Substitutions in a nanobody against a SnoaL-like protein

The target is a SnoaL-like domain-containing protein.

Target sequence: MTLNTPKTWDELPPTITTYLTAHEAKDAATAITVFAPDAVVTDEGHTYRGHDSISDWLCNAASEFSFTTEFVGATTPEAGGVDVVQHLEGDFPGGTADLHFRFTLDGALITRLVIEP

Starting nanobody, numbered sequentially along the chain: QVQLVESGGGLVQPGGSLRLSCAASGFSLLLADMYWVRQAPGKGPEWLSHMKAITDTTKYTDSVKGRFTISRDNAKNTLYLQMNSLKPDDTAVYYCVALSLGHPLRLYWGQGTQVTVSS

In silico complex, binder last:
């Protein structure tokens, strides 16, 4: 039984590593290129549909906290897609958190991204 | 729109109990780190208790440990603070606070509810 086997960074689709790297660098221009035109992002229950909404989301996401992000691992759930776990550590209350980035791809493009703990 | 609305505050005698409620809307409180924070007159904020997203792991500051209990009801999307053995030093405005773990990391504060412990 190999379902949900951990994957390394080098085993991730380039689409996903491009997104994660661009997002961490606050490079919205690069980040938007990996989304399908009708892609949907759900972040903390709030939904952003299509390039205009997602681009606004990418550009306006100023954090009031300083933190680092570290890749922990990724899995391929039975339902499909890729589930990436990143560890956050910083000056926010509690100091640490783990976040799931659940990607659905169609070819080289993200069609759905869900971000949640 | 994210909203947090506290209720259940009031006047209570020393040794009494109160249960505070925090109704959340615009997000699932299971998906956020949740806190109770109080601010007494002339003092800075005191972070009393928190409940971690997903795992329900809880922590308490020493001043309330054993007397206060944080809990939640997922069906009602409501966070609670059960306060027992209340003391005059517990008099404060009590706030429900959510740490959004999304993009961006952000705090959301309720309006607060007054608790007054007086004989």
């Amino acid at each position: 039984m190999t379902l949900n086997t951990p994957k390394t960074w080098d085993e991730l689709p380039p689409t996903i590593t491009t997104y994660l790297t661009a997002h961490e660098a606050k490079d919205a221009a690069t980040a938007i290129t990996v989304f399908a035109p009708d892609a949907v992002v759900t972040d903390e229950g709030h939904t952003y549909r299509g390039h205009d909404s997602i681009s606004d989301w990418l550009c306006n996401a100023a954090s009031e906290f300083s933190f680092t992000t570290e890749f922990v691992g990724a899995t391929t759930p039975e339902a499909g897609g890729v589930d990436v776990v990143q560890h956050l550590e910083g000056d926010f209350p509690g100091g640490t958190a783990d976040l799931h980035f659940r990607f659905t791809l169609d070819g080289a493009l993200i069609t759905r991204l869900v971000i949640e703990p | 729109q994210v909203q947090l609305v506290e209720s259940g505050g009031g006047l209570v005698q020393p040794g009494g109990s109160l249960r505070l409620s925090c109704a959340a809307s615009g997000f699932s409180l299971l998906l956020a780190d949740m806190y109770w924070v109080r601010q007494a007159p002339g003092k800075g904020p005191e972070w009393l208790s928190h409940m971690k997203a997903i795992t329900d792991t809880t922590k308490y500051t020493d001043s309330v440990k054993g007397r206060f209990t944080i809990s939640r009801d997922n069906a009602k999307n409501t966070l609670y603070l059960q306060m027992n053995s209340l003391k005059p030093d517990d008099t404060a405005v009590y706030y429900c606070v959510a740490l959004s773990l999304g993009h961006p990391l952000r705090l959301y504060w309720g309006q607060g509810t007054q608790v007054t412990v007086s004989s």

Every structure and binding effect described here is computed, not measured.

Q: The parent is the best design so far, initially the starting nanobody. Its CDR3 residue R106 only grazes target E64 and F65. What does R106G do to affinity?

A: It leaves predicted affinity about the same, so the parent stays. Glycine grazes the same residues, suggesting that the arginine contributes little in this pose.

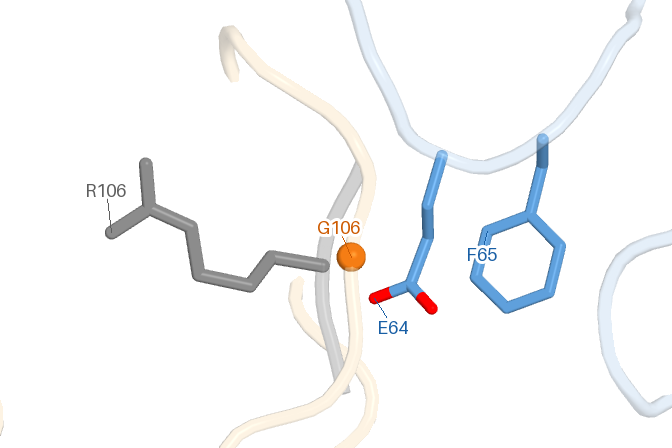
R106G beside target E64 and F65, with the old side chain gray, the new one orange and target residues blue. Throughout, dashed lines are the polar contacts of just the one model drawn; the text counts only contacts that most of the models share.

Q: Binder K52, in CDR2, hydrogen-bonds to the backbone of target T96. L101, in CDR3, rests against target A97 and P117, and its backbone bonds to target E44. What happens to binding with K52R and L101G?

A: It likely drops sharply, and both are discarded. The variant cannot be placed reliably on the target. Glycine removes a hydrophobic side chain and may loosen the loop, but either substitution could be responsible.

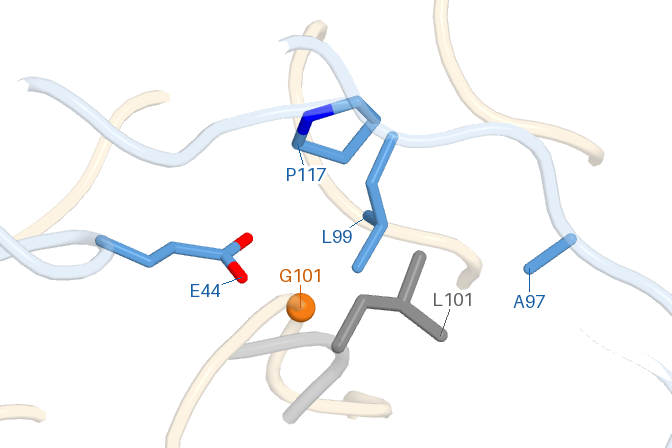
L101G near target E44, A97 and P117.

Q: Binder P104, in CDR3, lies against target loop residues A61, A62 and S63. Does P104M give better affinity than the parent has?

A: Yes, far better predicted affinity, making this the new parent. Methionine touches target N60, A61 and A62, while binder S100 gains a hydrogen bond to target E44. Removing proline's rigid ring probably lets CDR3 settle more comfortably.

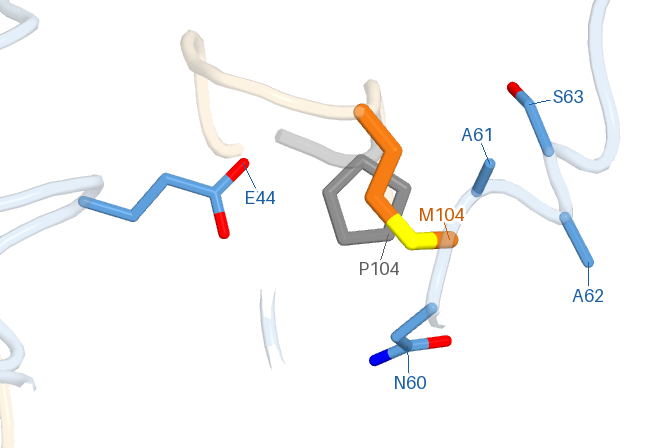
P104M along target N60 to S63.

Q: The backbone of binder G102, in CDR3, hydrogen-bonds to target E44. What does G102N do to affinity?

A: It reduces predicted affinity and is dropped. Asparagine touches target D43 and bonds to E44, but neighboring binder H103 loses contact with target L58 and rearranges its hydrogen bonds. The loop may need glycine's small size or backbone freedom here.

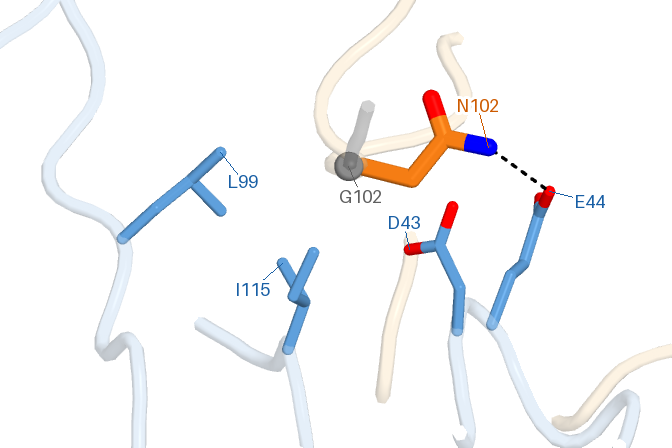
G102N beside target D43 and E44.

Q: In CDR3, S100 hydrogen-bonds to target E44, and M104 touches target N60 to A62. What happens to binding in the S100R, M104A variant?

A: It likely goes up, and both are carried forward. Arginine forms a salt bridge with target E44 and bonds to its backbone, while alanine touches only target A61. Charge pairing is a plausible explanation, though the substitutions are not tested separately.

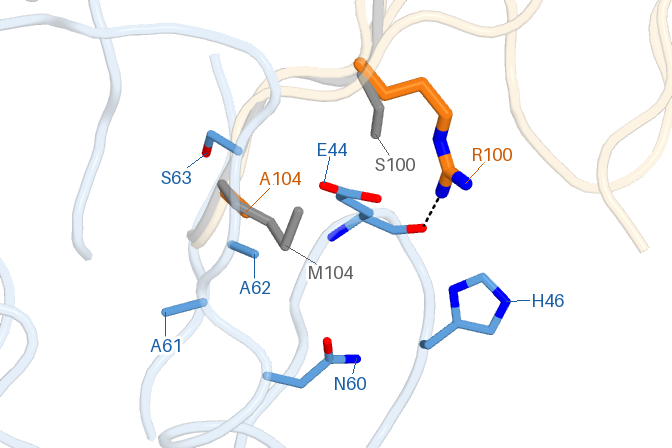
S100R and M104A near target E44 and A61.

Q: Binder R100 holds that salt bridge. H103, in CDR3, sits among target H23, W57, L58 and A61, with hydrogen bonds to H23, D43 and the W57 and L58 backbones. Do R100K and H103Y improve on the parent's affinity?

A: No, predicted affinity is poorer, and neither is kept. Lysine still reaches the target E44 backbone but makes no salt bridge, and tyrosine loses the bonds to target W57 and L58. Either loss could matter.

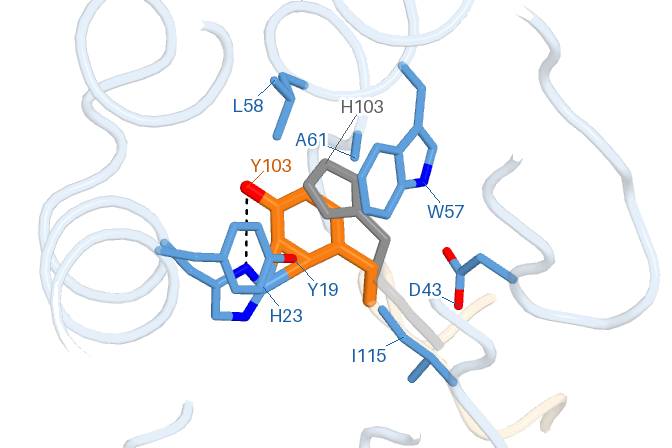
H103Y among target H23, W57, L58 and A61.

Q: In CDR3, L105 nestles against target F67, L88 and F92, and R106 now hydrogen-bonds to target N60. What do L105W and R106F do to affinity?

A: They greatly reduce it in the prediction and are dropped. No dependable bound structure emerges. Tryptophan may be too bulky for leucine's hydrophobic niche, and phenylalanine cannot make arginine's side-chain hydrogen bonds.

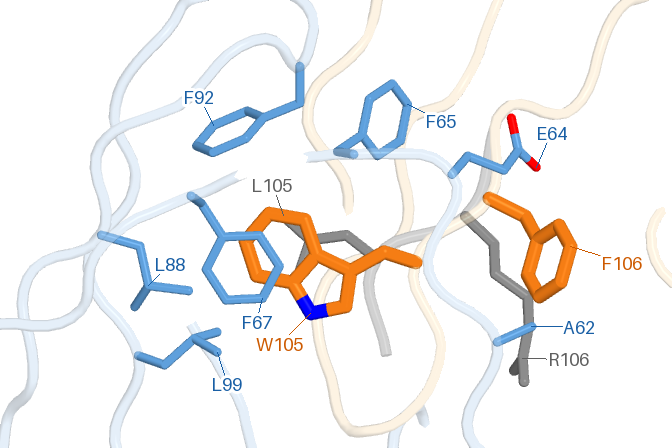
L105W and R106F near target F65, F67, L88 and F92.

Q: Binder I54, in CDR2, touches target P117, and H103 still sits by target H23 and W57. What happens to binding with I54R and H103Y?

A: It likely stays put, and so does the parent. Arginine keeps the P117 contact and adds a bond to that residue's backbone. Tyrosine occupies histidine's site with fewer hydrogen bonds. Both may be tolerated, or a gain may offset a loss.

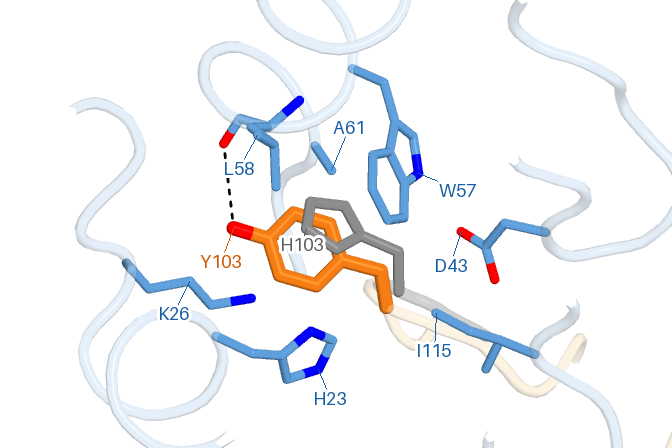
H103Y near target H23, D43, W57 and L58.

Q: Binder L101 touches target A97 and P117, and the H103 backbone bonds to target D43. Do L101Y and H103D give better affinity than the parent has?

A: No, far poorer predicted affinity, so both are dropped. Tyrosine keeps leucine's partners, but aspartate loses target L58 and A61. A negative charge near target D43 and E44 is probably unwelcome, although tyrosine's bulk may also cost something.

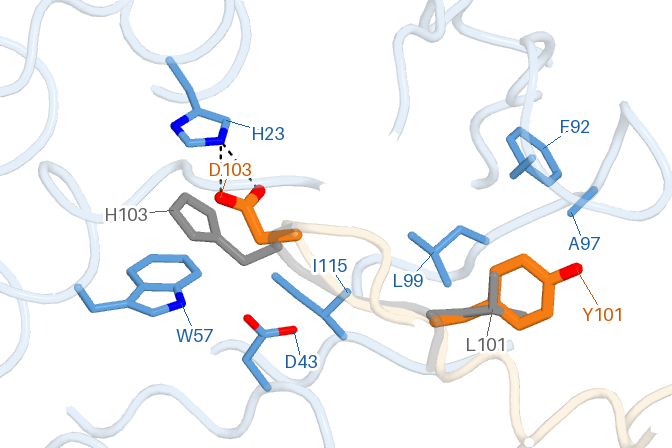
L101Y and H103D near target A97, H23, D43 and W57.

Q: Binder L105 meets target F67, L88 and F92, while L107, also in CDR3, lies against target F65 and P93. What do L105F and L107F do to affinity?

A: They lower predicted affinity steeply and are discarded. Both rings find hydrophobic partners, F105 reaching target F65 and L99, and F107 adding target F92. The contacts do not explain the decline, though crowding is possible.

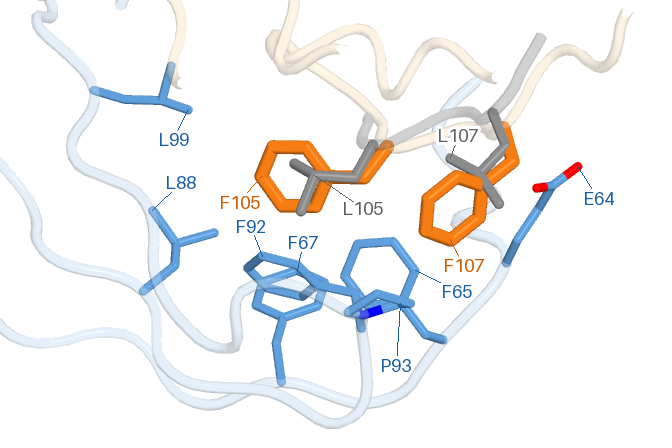
L105F and L107F among target F65, F67, F92 and P93.

Q: Binder Y35, in CDR1, leans on target P93 and hydrogen-bonds to its backbone. H103 retains its bonds around target H23 and W57. What happens to binding with Y35G and H103L?

A: It likely goes up, giving a new parent. Glycine makes no lasting contact. Leucine keeps the backbone bond to target D43 but moves to target F101 and I115, and the backbones of binder A104 and L105 now bond to target E44. Burying leucine plausibly outweighs losing the tyrosine contacts and the R100 salt bridge.

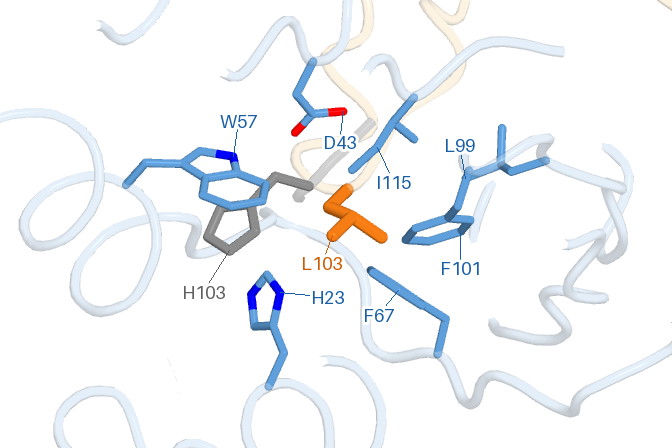
H103L near target F67, F101 and I115.

Q: Binder D33, in CDR1, only brushes target T96, while L103 rests against target F101 and I115. Do D33I and L103K improve on the parent's affinity?

A: No, predicted affinity is far poorer, and neither is kept. Isoleucine merely skims target F92 and P93. Lysine shifts to target H23 and W57, and binder G102 and A104 lose their bonds to target E44. The hydrophobic site probably cannot accommodate a charge, though D33I may contribute.

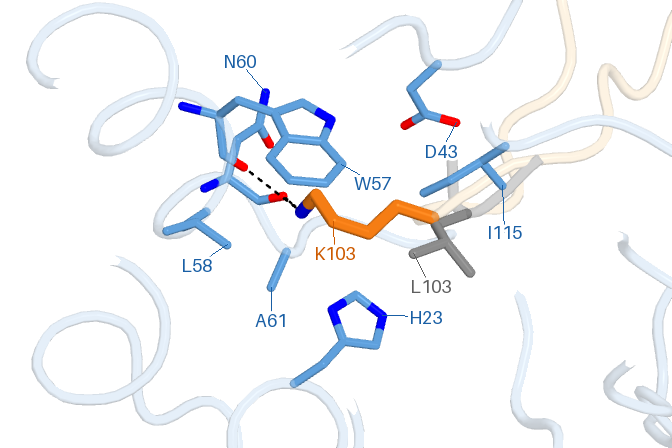
L103K near target H23, W57 and N60.

Q: Binder G35 has no steady partner, and A104 bonds to target E44 and S63 through its backbone. What do G35Y and A104M do to affinity?

A: They raise predicted affinity, and both join the parent. Tyrosine returns to target P93 and bonds to the P93 and G94 backbones. Methionine keeps alanine's bonds while covering target D43, E44 and A61. Each adds contact, so both may help.

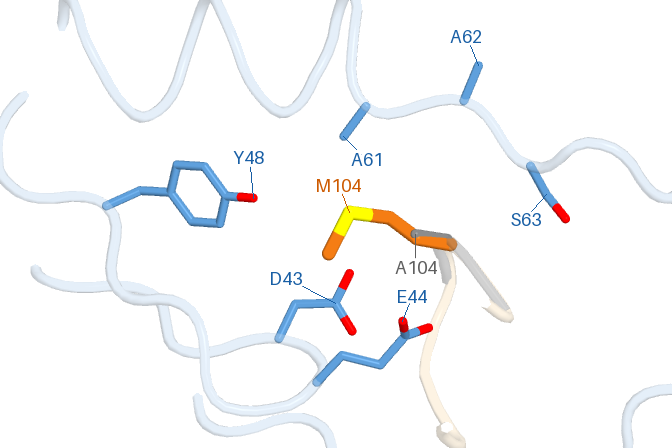
A104M beside target D43, E44 and A61.

Q: Binder M104 now lies across target D43, E44 and A61. What happens to binding in the M104G variant?

A: It likely goes down, so methionine stays. Glycine keeps the backbone bonds to target E44 and S63 but loses the packing. Binder L103 and R106 lose backbone bonds to E44, although R106 gains a salt bridge to it. Methionine appears to supply contact and steady the loop.

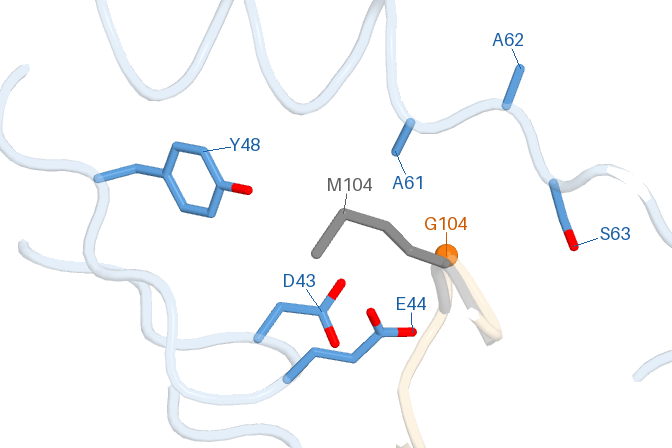
M104G beside target D43, E44, A61 and S63.

Q: Binder L101 touches target P117, and L105 sits against target F67 and F92. Do L101V and L105D give better affinity than the parent has?

A: No, far poorer predicted affinity, and both are dropped. The variant has no trustworthy bound pose. Burying aspartate among aromatic rings would be costly, and the shorter valine may also fit less well.

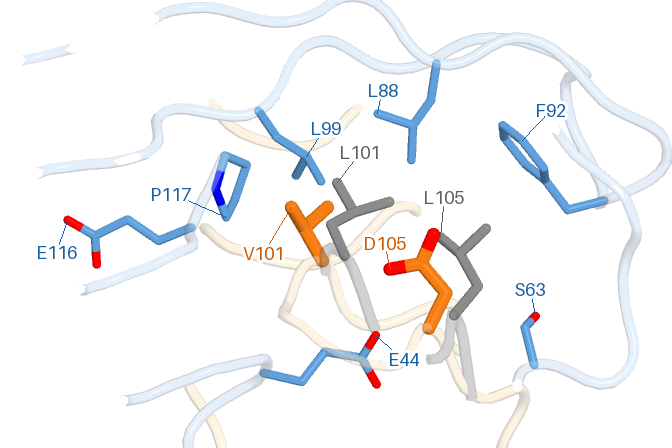
L101V and L105D laid onto the parent's pose, near target E44, F92 and P117.

Q: Binder Y35 bonds to the target P93 and G94 backbones, and binder L99, in CDR3, covers target F92 and P93. What do Y35M and L99H do to affinity?

A: They cut predicted affinity sharply and are discarded. Methionine touches P93 without the hydrogen bonds, histidine retains only F92, and binder A53 and I54 leave target P117. Polar histidine probably suits this hydrophobic patch poorly, but its effect is not isolated.

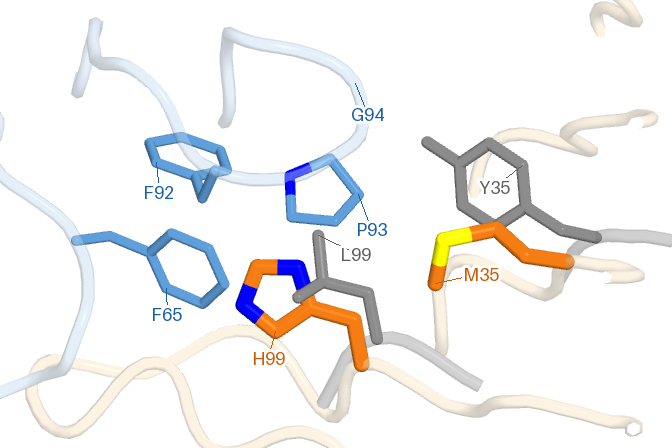
Y35M and L99H near target F92, P93 and G94.

Q: Binder L99 covers target F92 and P93, and L107 meets target F65 and P93. What happens to binding with L99I and L107Y?

A: It likely falls a long way, and the parent stays. Isoleucine loses F92, and tyrosine gives up both partners, only grazing target E64. Leucine's shape seems to matter at one or both positions.

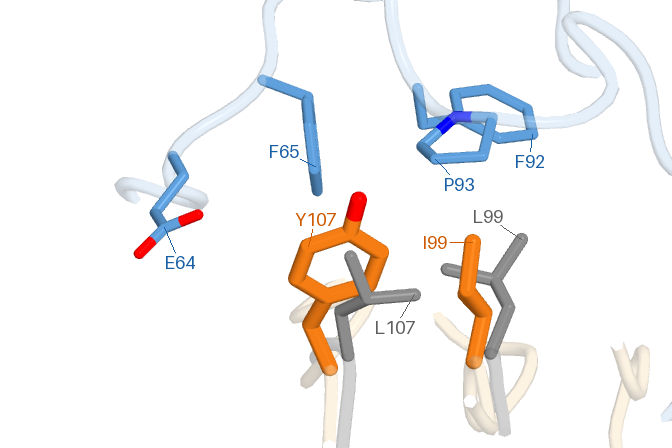
L99I and L107Y near target E64, F65, F92 and P93.

The best design overall comes from the G35Y, A104M step. It differs from the start by S100R, H103L and P104M, with a confidently modelled interface and far better predicted binding.

Final sequence: QVQLVESGGGLVQPGGSLRLSCAASGFSLLLADMYWVRQAPGKGPEWLSHMKAITDTTKYTDSVKGRFTISRDNAKNTLYLQMNSLKPDDTAVYYCVALRLGLMLRLYWGQGTQVTVSS

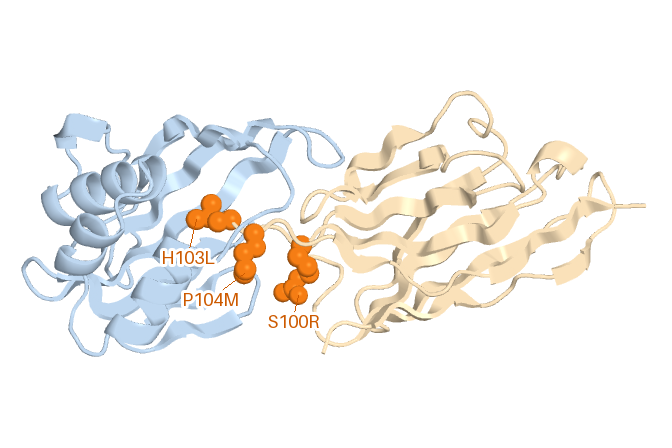
The final complex, with the target pale blue, the binder pale orange and side chains that differ from the start as orange spheres.

The predictions favor a CDR3 that presents leucines to the target's hydrophobic surfaces: binder L99 to F92 and P93, L101 to P117, L103 to F67, F101 and I115, L105 to F67 and F92, and L107 to F65 and P93. The backbone of binder residues 102 to 106 hydrogen-bonds to target E44, which R100 also contacts. Single substitutions support glycine over asparagine at 102, and methionine over proline or glycine at 104. Outside CDR3, binder Y35 and framework W47 meet target P93, K52 bonds to the target T96 backbone, and L31, A53 and I54 gather around target P117.

The predictions argue against charges at binder 103 or 105, aromatic rings at 105 or 107, and replacing the leucines at 99 or 101. These cautions come from paired substitutions, so each is less certain on its own.